# Fitting a nanobody to the helical face of an HPt domain

How does a binder grip a surface that is part oily and part polar? The site on our target, an HPt domain-containing protein, sets aromatic and aliphatic side chains beside charged ones. A nanobody must cover the greasy parts without stranding polar groups away from water.

The structures and binding outcomes here are all computed, not measured.

Target sequence: MVNATAPLVCIETLLELEESLGGERHLTRSFVSQYIEMWPQRFDRIYTAIVSGNNADALDSALSLRSSALMVGAAQLGELTNDLIQLLDCRSHPEATRKMASLLSCGNQTVGHLRTLCLCLDKP

Starting nanobody: QVQLVESGGGLVQAGGSLRLSCAASGITLSSARVGWYRQAPGKERELVAGITPLTGSPYYADSVKGRFTISRDNAKNTVYLQMNSLKPEDTAVYYCAANAFGGEPFEYWGQGTQVTVSS

Structure prediction before any mutation:
Amino acid sequence: MVNATAPLVCIETLLELEESLGGERHLTRSFVSQYIEMWPQRFDRIYTAIVSGNNADALDSALSLRSSALMVGAAQLGELTNDLIQLLDCRSHPEATRKMASLLSCGNQTVGHLRTLCLCLDKP
Amino acid sequence: QVQLVESGGGLVQAGGSLRLSCAASGITLSSARVGWYRQAPGKERELVAGITPLTGSPYYADSVKGRFTISRDNAKNTVYLQMNSLKPEDTAVYYCAANAFGGEPFEYWGQGTQVTVSS
Repeated sequence: MVNATAPLVCIETLLELEESLGGERHLTRSFVSQYIEMWPQRFDRIYTAIVSGNNADALDSALSLRSSALMVGAAQLGELTNDLIQLLDCRSHPEATRKMASLLSCGNQTVGHLRTLCLCLDKP
Repeated sequence: QVQLVESGGGLVQAGGSLRLSCAASGITLSSARVGWYRQAPGKERELVAGITPLTGSPYYADSVKGRFTISRDNAKNTVYLQMNSLKPEDTAVYYCAANAFGGEPFEYWGQGTQVTVSS
């Protein structure tokens, strides 16, 4: 059995977000939908920085990704992004490059899961 | 077995233009990470241009922005590099690189095509 220490999406975090938005499900869905739509650009920004050798931009992009992941409860993505940040801080380029593959897979799964959760929230 | 074949290099005077092509077989470039790199004598291989994995947006090294344009023809499974306003500093062997999604550094490389820009 393969087990992750964090869930792909922490439902409690999404419930806390909804509560902070006044319990308005359509606002929560809109916030999550914007996260979903920005994922390709966020990943590509980190990717471009790494392949261009721009470690400062890679760190800035990864910090931004981690913050946004935590806001929508994307716990596994947040953990992987934090691992990437540590590798970039140590300038461990081969390891950082390998982490990008894990980040891509996890981010795509996270977005798929969030999309499914948004559809369930929308059902009568 | 993946093959990348570059063509279109040659000798050109400064200020001139060249269009490089990279024809691929064994890999579908529309679903792959693709880029152009170059290596001048005595220098490390450097990024020239690429296409981002998820949005498909072009990106460029600062030294070529505004002069070079990367494009892709999915029907021909081919990537192009239009090089305008060439400078002697652009003299290098140009390589096409690709990788399937899955997180490796660029795994597949062409043999390269020589671009020589005379002053």

Residues are numbered sequentially along each chain, not by an antibody scheme. At the start, the binder's CDR2 loop lies against the helix carrying target F43, D44 and Y47. CDR1 also reaches Y47, while CDR3 meets target T97 and L104. Each mutant is built on the best design so far and compared with it.

## 1. P105G

Say we put P105G into the binder. Is the prediction a gain, a loss, or no real change in binding?

Result: No real change.

Binder P105 in CDR3 rests against target T97, whereas glycine makes no lasting contact. That small patch of packing seems to be worth little. The starting design stays.

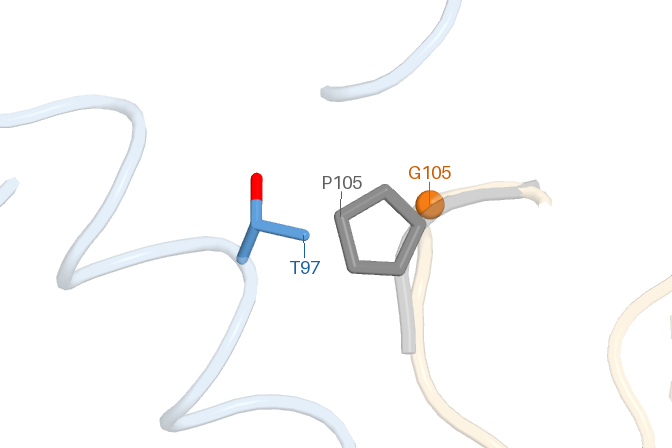
P105G beside target T97, with the old side chain in gray, the new one in orange and the target in blue. In every panel, a dashed line is a polar contact in that particular model; a bond that most other predictions lack is treated as absent in the text.

## 2. P53L

Does P53L damage the modelled interface?

Result: Yes, binding is predicted to suffer.

Binder P53 in CDR2 sits against target F43 and Y47. The leucine mutant cannot be placed reliably on the target, so there are no new contacts to explain the loss. The edit is dropped.

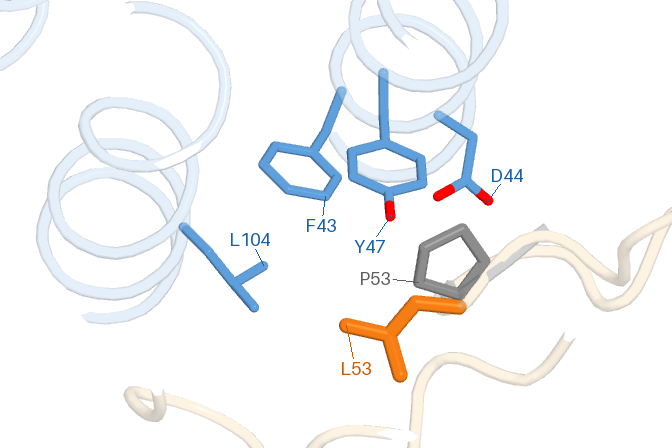
P53L with target F43, D44, Y47 and L104.

## 3. R33H and G103P

True or false: with R33H and G103P, the nanobody binds less well than the best design so far.

Result: False; it is predicted to bind far better.

In CDR1, histidine lies against target Y47 as arginine did. In CDR3, glycine only grazed target A101, and proline has no steady partner. Elsewhere, binder T52 gains packing with target T48, and binder P53 and L54 with target D44. Binder L54, Y59 and P105 let go of target W39, Y47 and T97, respectively.

A compact ring may suit Y47, and proline may stiffen CDR3, but neither edit can take the credit alone. Both carry forward.

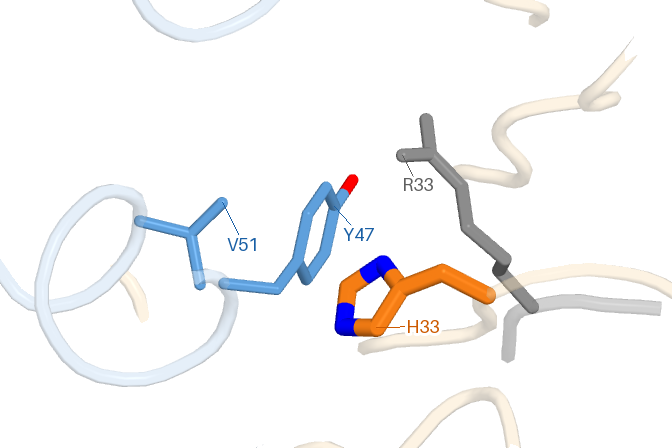
R33H with target Y47 and V51.

## 4. Y59Q

Does Y59Q make the binder less effective?

Result: Yes, it is expected to be far less effective.

Binder Y59 in CDR2 spans target T48 and V51. Glutamine keeps only T48, and binder T52 loses its own contact with that threonine. A flexible, polar amide is probably a poor cover for these methyl-bearing side chains. Tyrosine stays.

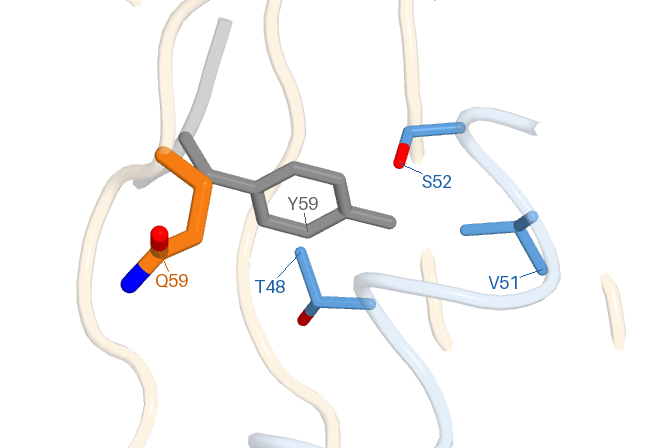
Y59Q with target T48, V51 and S52.

## 5. P105Y

After P105Y, does binding go down?

Result: No, predicted binding goes up.

In the best design so far, binder P105 touches target A101. Tyrosine instead leans on target T97 and hydrogen-bonds to target Y47. Its longer reach plausibly helps by linking these two parts of the site. P105Y carries forward.

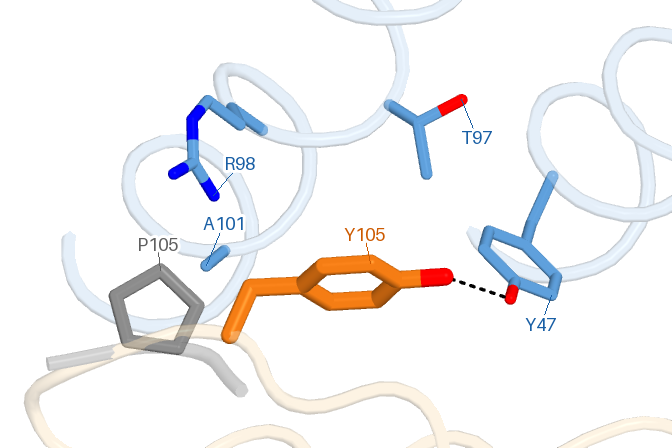
P105Y with target Y47, T97, R98 and A101.

## 6. H33L

Suppose we introduce H33L. Gain, loss, or no real change?

Result: A large loss in predicted binding.

Leucine still touches target Y47, but binder N99 loses its hydrogen bond to that tyrosine. Binder T52 also slips off target T48, and binder L54 loses packing with target D44. New contacts, from binder L47 and Y59 to target V51 and from L54 to target W39, do not compensate. A flat ring at position 33 may seat the binder better than a branched chain. Histidine stays.

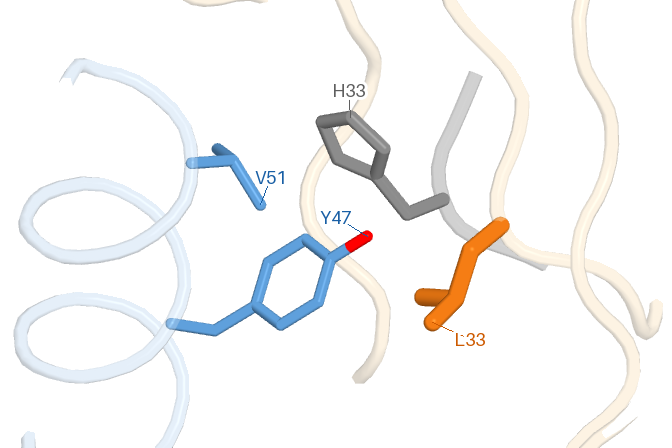
H33L with target Y47 and V51.

## 7. H33Y and T52R

Do H33Y and T52R together harm the interface?

Result: Yes, computed binding weakens.

Binder Y33 covers target V51 as well as Y47. In CDR2, arginine still touches target D44 but gives up threonine's hydrogen bond to it and its contact with target T48. Binder L47, T55 and Y59 gain packing with target V51, D44 and S52, respectively.

A positive charge near D44 may be no substitute for a well-placed hydroxyl, although either edit could be responsible. Neither is kept.

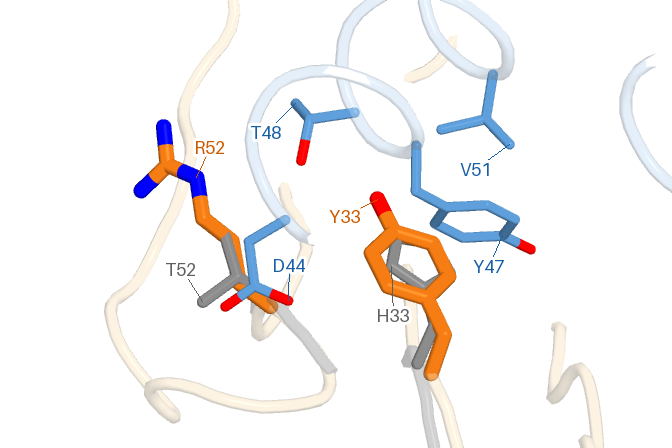
T52R and H33Y with target D44, Y47, T48 and V51.

## 8. T52V and Y105E

True or false: T52V and Y105E loosen the binder's hold.

Result: True, it is predicted to bind far less well.

Valine has threonine's shape without its hydroxyl, so it touches target D44 but forms no hydrogen bond. Glutamate at binder position 105 loses both the bond to target Y47 and the packing with T97. Either loss could matter, and both edits are discarded.

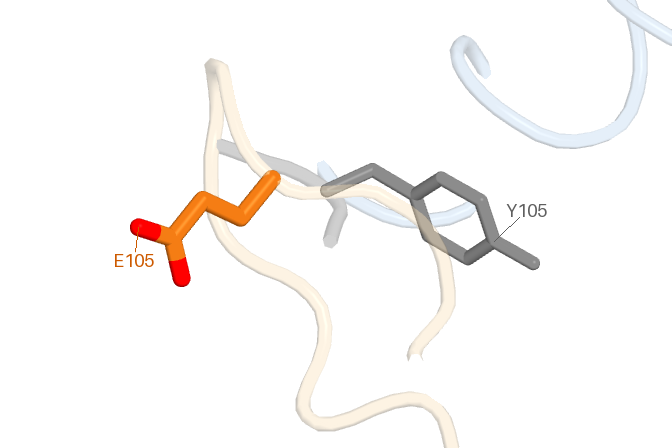
Y105E, with the old binder laid onto the new pose and no target residue close enough to draw.

## 9. G56A and Y59S

Do G56A and Y59S leave the binder less effective?

Result: Yes, predicted binding is far weaker.

In CDR2, binder G56 only brushes target D44, while Y59 rests on target T48. The mutant has no trustworthy pose to inspect. Losing the ring would fit the Y59Q result, but alanine might also strain a loop that needs glycine's freedom. Neither edit is kept.

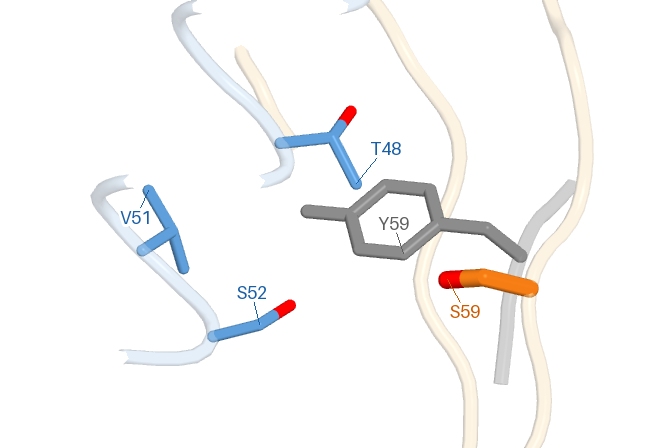
Y59S with target T48, V51 and S52.

## 10. H33F and Y105T

With H33F and Y105T in place, does binding fall?

Result: No, modelled binding stays about level.

Binder F33 contacts target Y47 and V51. Binder T105 trades the bond to Y47 for hydrogen bonds to the backbone of target T97 and A101, and nestles against T97 and R98. Binder L47 and Y59 pick up target V51 and S52, while binder T52 and P53 release target T48 and Y47.

This fits a preference for a ring at position 33, though the edits could offset each other. The best design so far is unchanged.

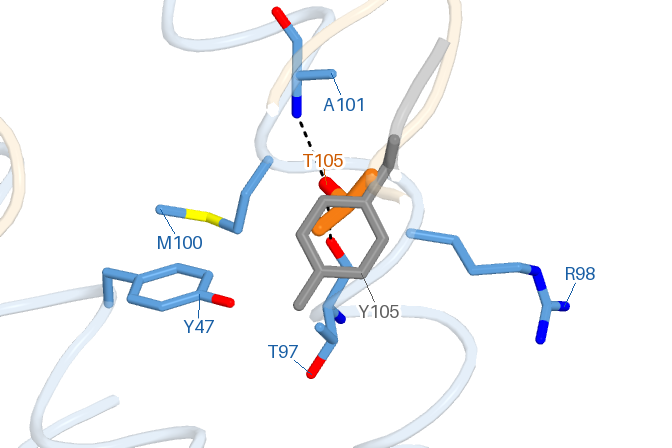
Y105T with target Y47, T97, R98, M100 and A101.

## 11. T55S and Y105M

Say we combine T55S and Y105M. Gain, loss, or no real change?

Result: A predicted loss.

In CDR2, serine preserves threonine's side-chain and backbone hydrogen bonds to target D44 but, lacking the methyl group, no longer touches target P40. Methionine lies along target T97 and R98 without bonding to Y47. Binder L54 also loses packing with D44. The blame cannot be divided, and both edits are dropped.

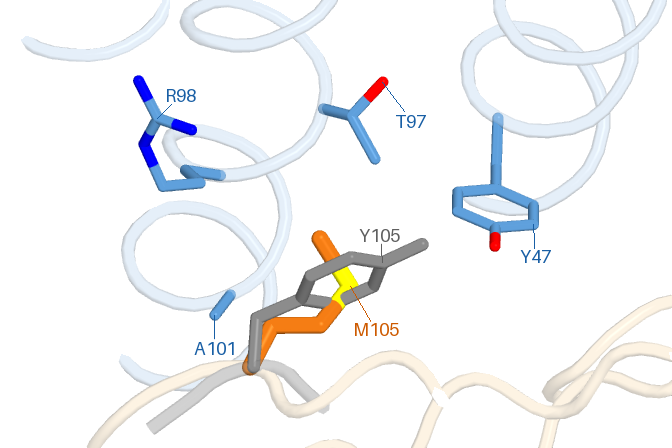
Y105M with target Y47, T97, R98 and A101.

## 12. T55A and F101Y

Would T55A and F101Y damage the interface?

Result: Yes, binding is expected to suffer badly.

Binder A55 keeps the backbone bond to target D44 but loses the side-chain bond and the contact with P40. In CDR3, binder F101 sits among target F43, Y47, M100, A101 and L104, and tyrosine there loses F43 and M100. Binder P53 also leaves D44, and binder Y105 loses its bond to Y47.

The pair removes a hydroxyl from a polar spot and adds one to a greasy spot, and either could be costly. Neither edit survives.

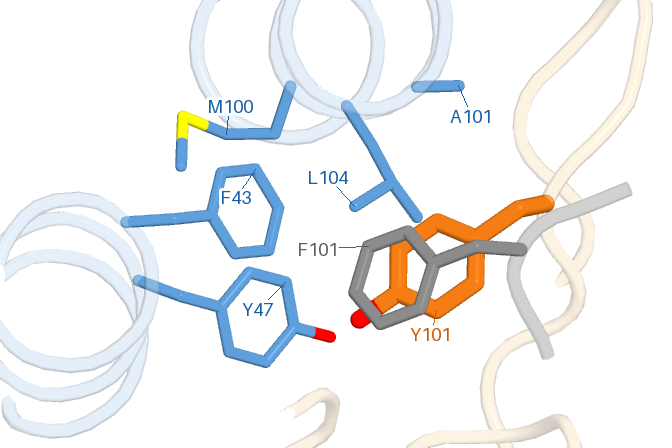
F101Y with target F43, Y47, M100, A101 and L104.

## 13. P53L

True or false: added to R33H, G103P and P105Y, the edit P53L weakens binding.

Result: False; predicted binding improves.

Binder P53 touches target F43, D44 and Y47. Leucine keeps F43, reaches target L104 and makes a backbone hydrogen bond to D44, while binder T52 loses target T48. Unlike proline, leucine has a backbone NH to offer an acid, which may explain the gain.

The same edit fares worse in mutant 2, so its benefit appears to depend on the edits adopted since. This time it carries forward.

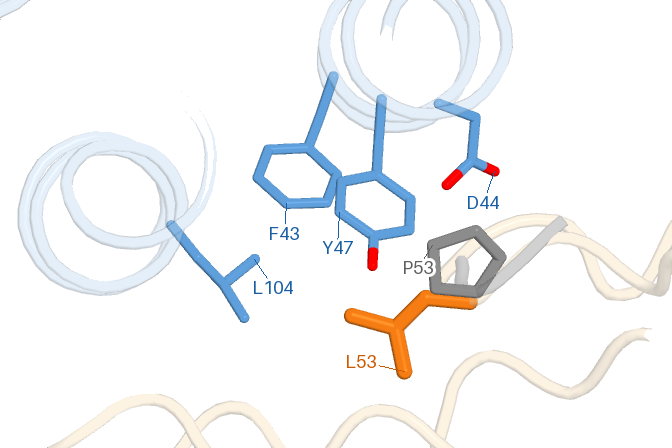
P53L with target F43, D44, Y47 and L104.

## 14. Y59F

Does Y59F make the binder less effective?

Result: No, it is predicted to be about equally effective.

Phenylalanine keeps tyrosine's contact with target T48 and adds V51. Set beside Y59Q, this suggests that the ring matters and its hydroxyl is optional. With no clear gain, Y59 stays.

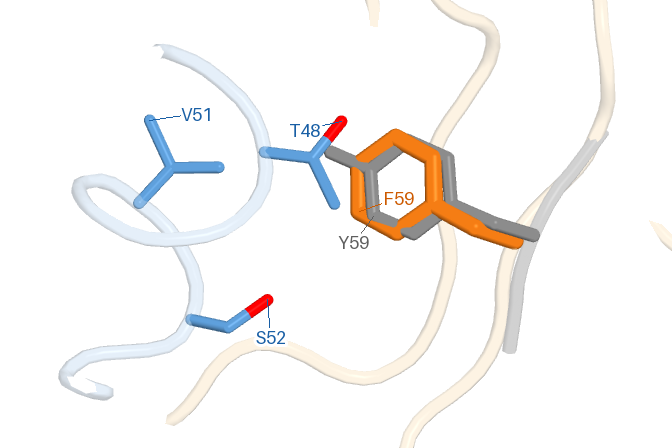
Y59F with target T48, V51 and S52.

## 15. N99A

After N99A, does binding drop?

Result: No, computed binding holds roughly steady.

Binder N99 in CDR3 touches target Y47 and hydrogen-bonds to it, whereas alanine hardly reaches it. The bond may only repay the cost of taking an amide out of water, so its loss alone probably does not explain H33L. N99 stays.

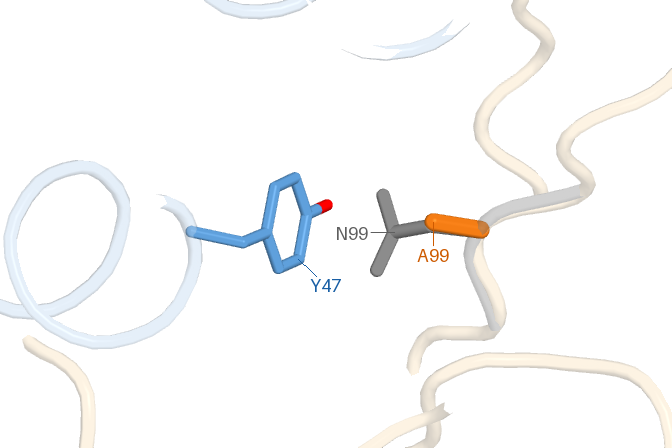
N99A with target Y47.

## 16. Y105Q

Suppose we make Y105Q. Gain, loss, or no real change?

Result: No real change is predicted.

Glutamine gives up tyrosine's bond to target Y47 and its packing with T97 and R98, and finds no stable replacement. Binder L53 and N99 also lose packing with target F43 and Y47, respectively. The contacts do not explain this tolerance, though tyrosine may matter less once L53 is present. Y105 stays.

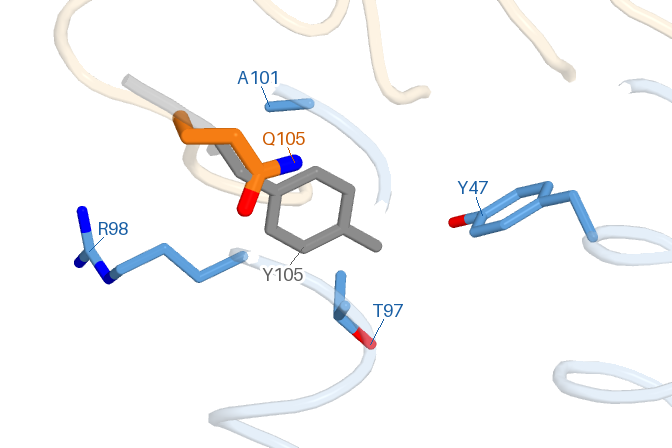
Y105Q with target Y47, T97, R98 and A101.

## 17. G102T

Does G102T harm the interface?

Result: No, binding is expected to hold.

Binder G102 in CDR3 just skims target A101, and threonine makes no persistent contact. The position seems peripheral, and the edit is not adopted.

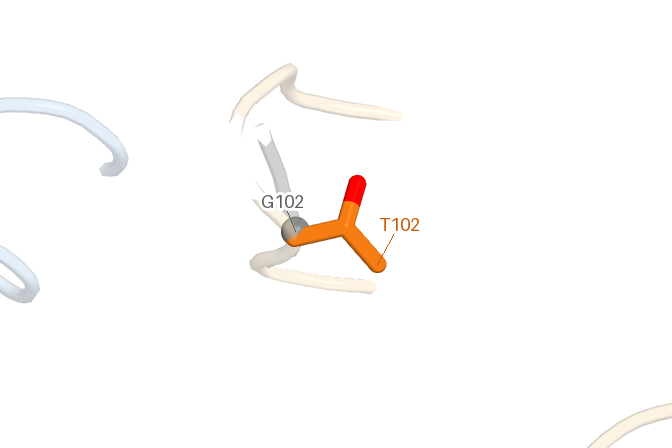
G102T, with no target residue close enough to draw.

## What this target wants from a binder

The best design overall is mutant 13, which carries R33H, P53L, G103P and P105Y. It is predicted to bind far better than the start, with a confidently modelled interface.

Final sequence: QVQLVESGGGLVQAGGSLRLSCAASGITLSSAHVGWYRQAPGKERELVAGITLLTGSPYYADSVKGRFTISRDNAKNTVYLQMNSLKPEDTAVYYCAANAFGPEYFEYWGQGTQVTVSS

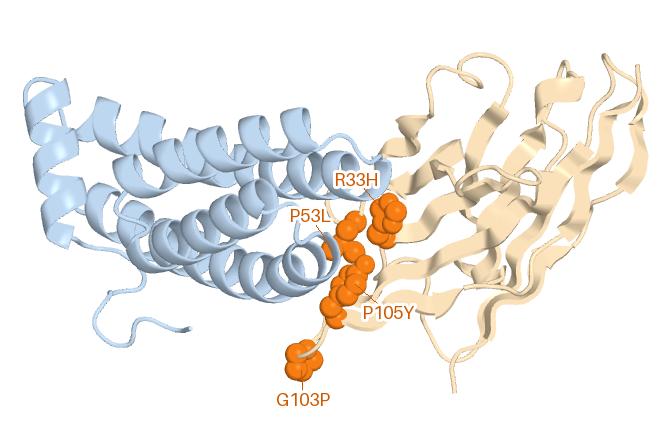
The final complex, with the target in pale blue, the binder in pale orange and the side chains that differ from the start as orange spheres.

The predictions favor surrounding target D44 with hydrogen-bond donors from CDR2: the hydroxyls of binder T52 and T55, and the backbone of positions 53 to 55. Every mutant replacing either threonine fares worse, though each also carries a second edit.

Next to that polar center, they favor hydrophobic side chains. Binder L53 and L54 cover target F43 and L104, and binder F101 sits between those residues and target Y47, M100 and A101. Flat rings appear to suit binder position 33, against target Y47, and position 59, against target T48. Tyrosine at binder position 105 helps when introduced but later proves replaceable, and positions 99 and 102 tolerate the edits tried.

The predictions argue against leucine at binder position 33 and glutamine at 59. Less certainly, because these edits come in pairs, they discourage removing the CDR2 threonine hydroxyls, shrinking Y59 to serine, adding a hydroxyl to F101 or placing glutamate at 105. Leucine at 53 is favored only once the earlier adopted edits are in place.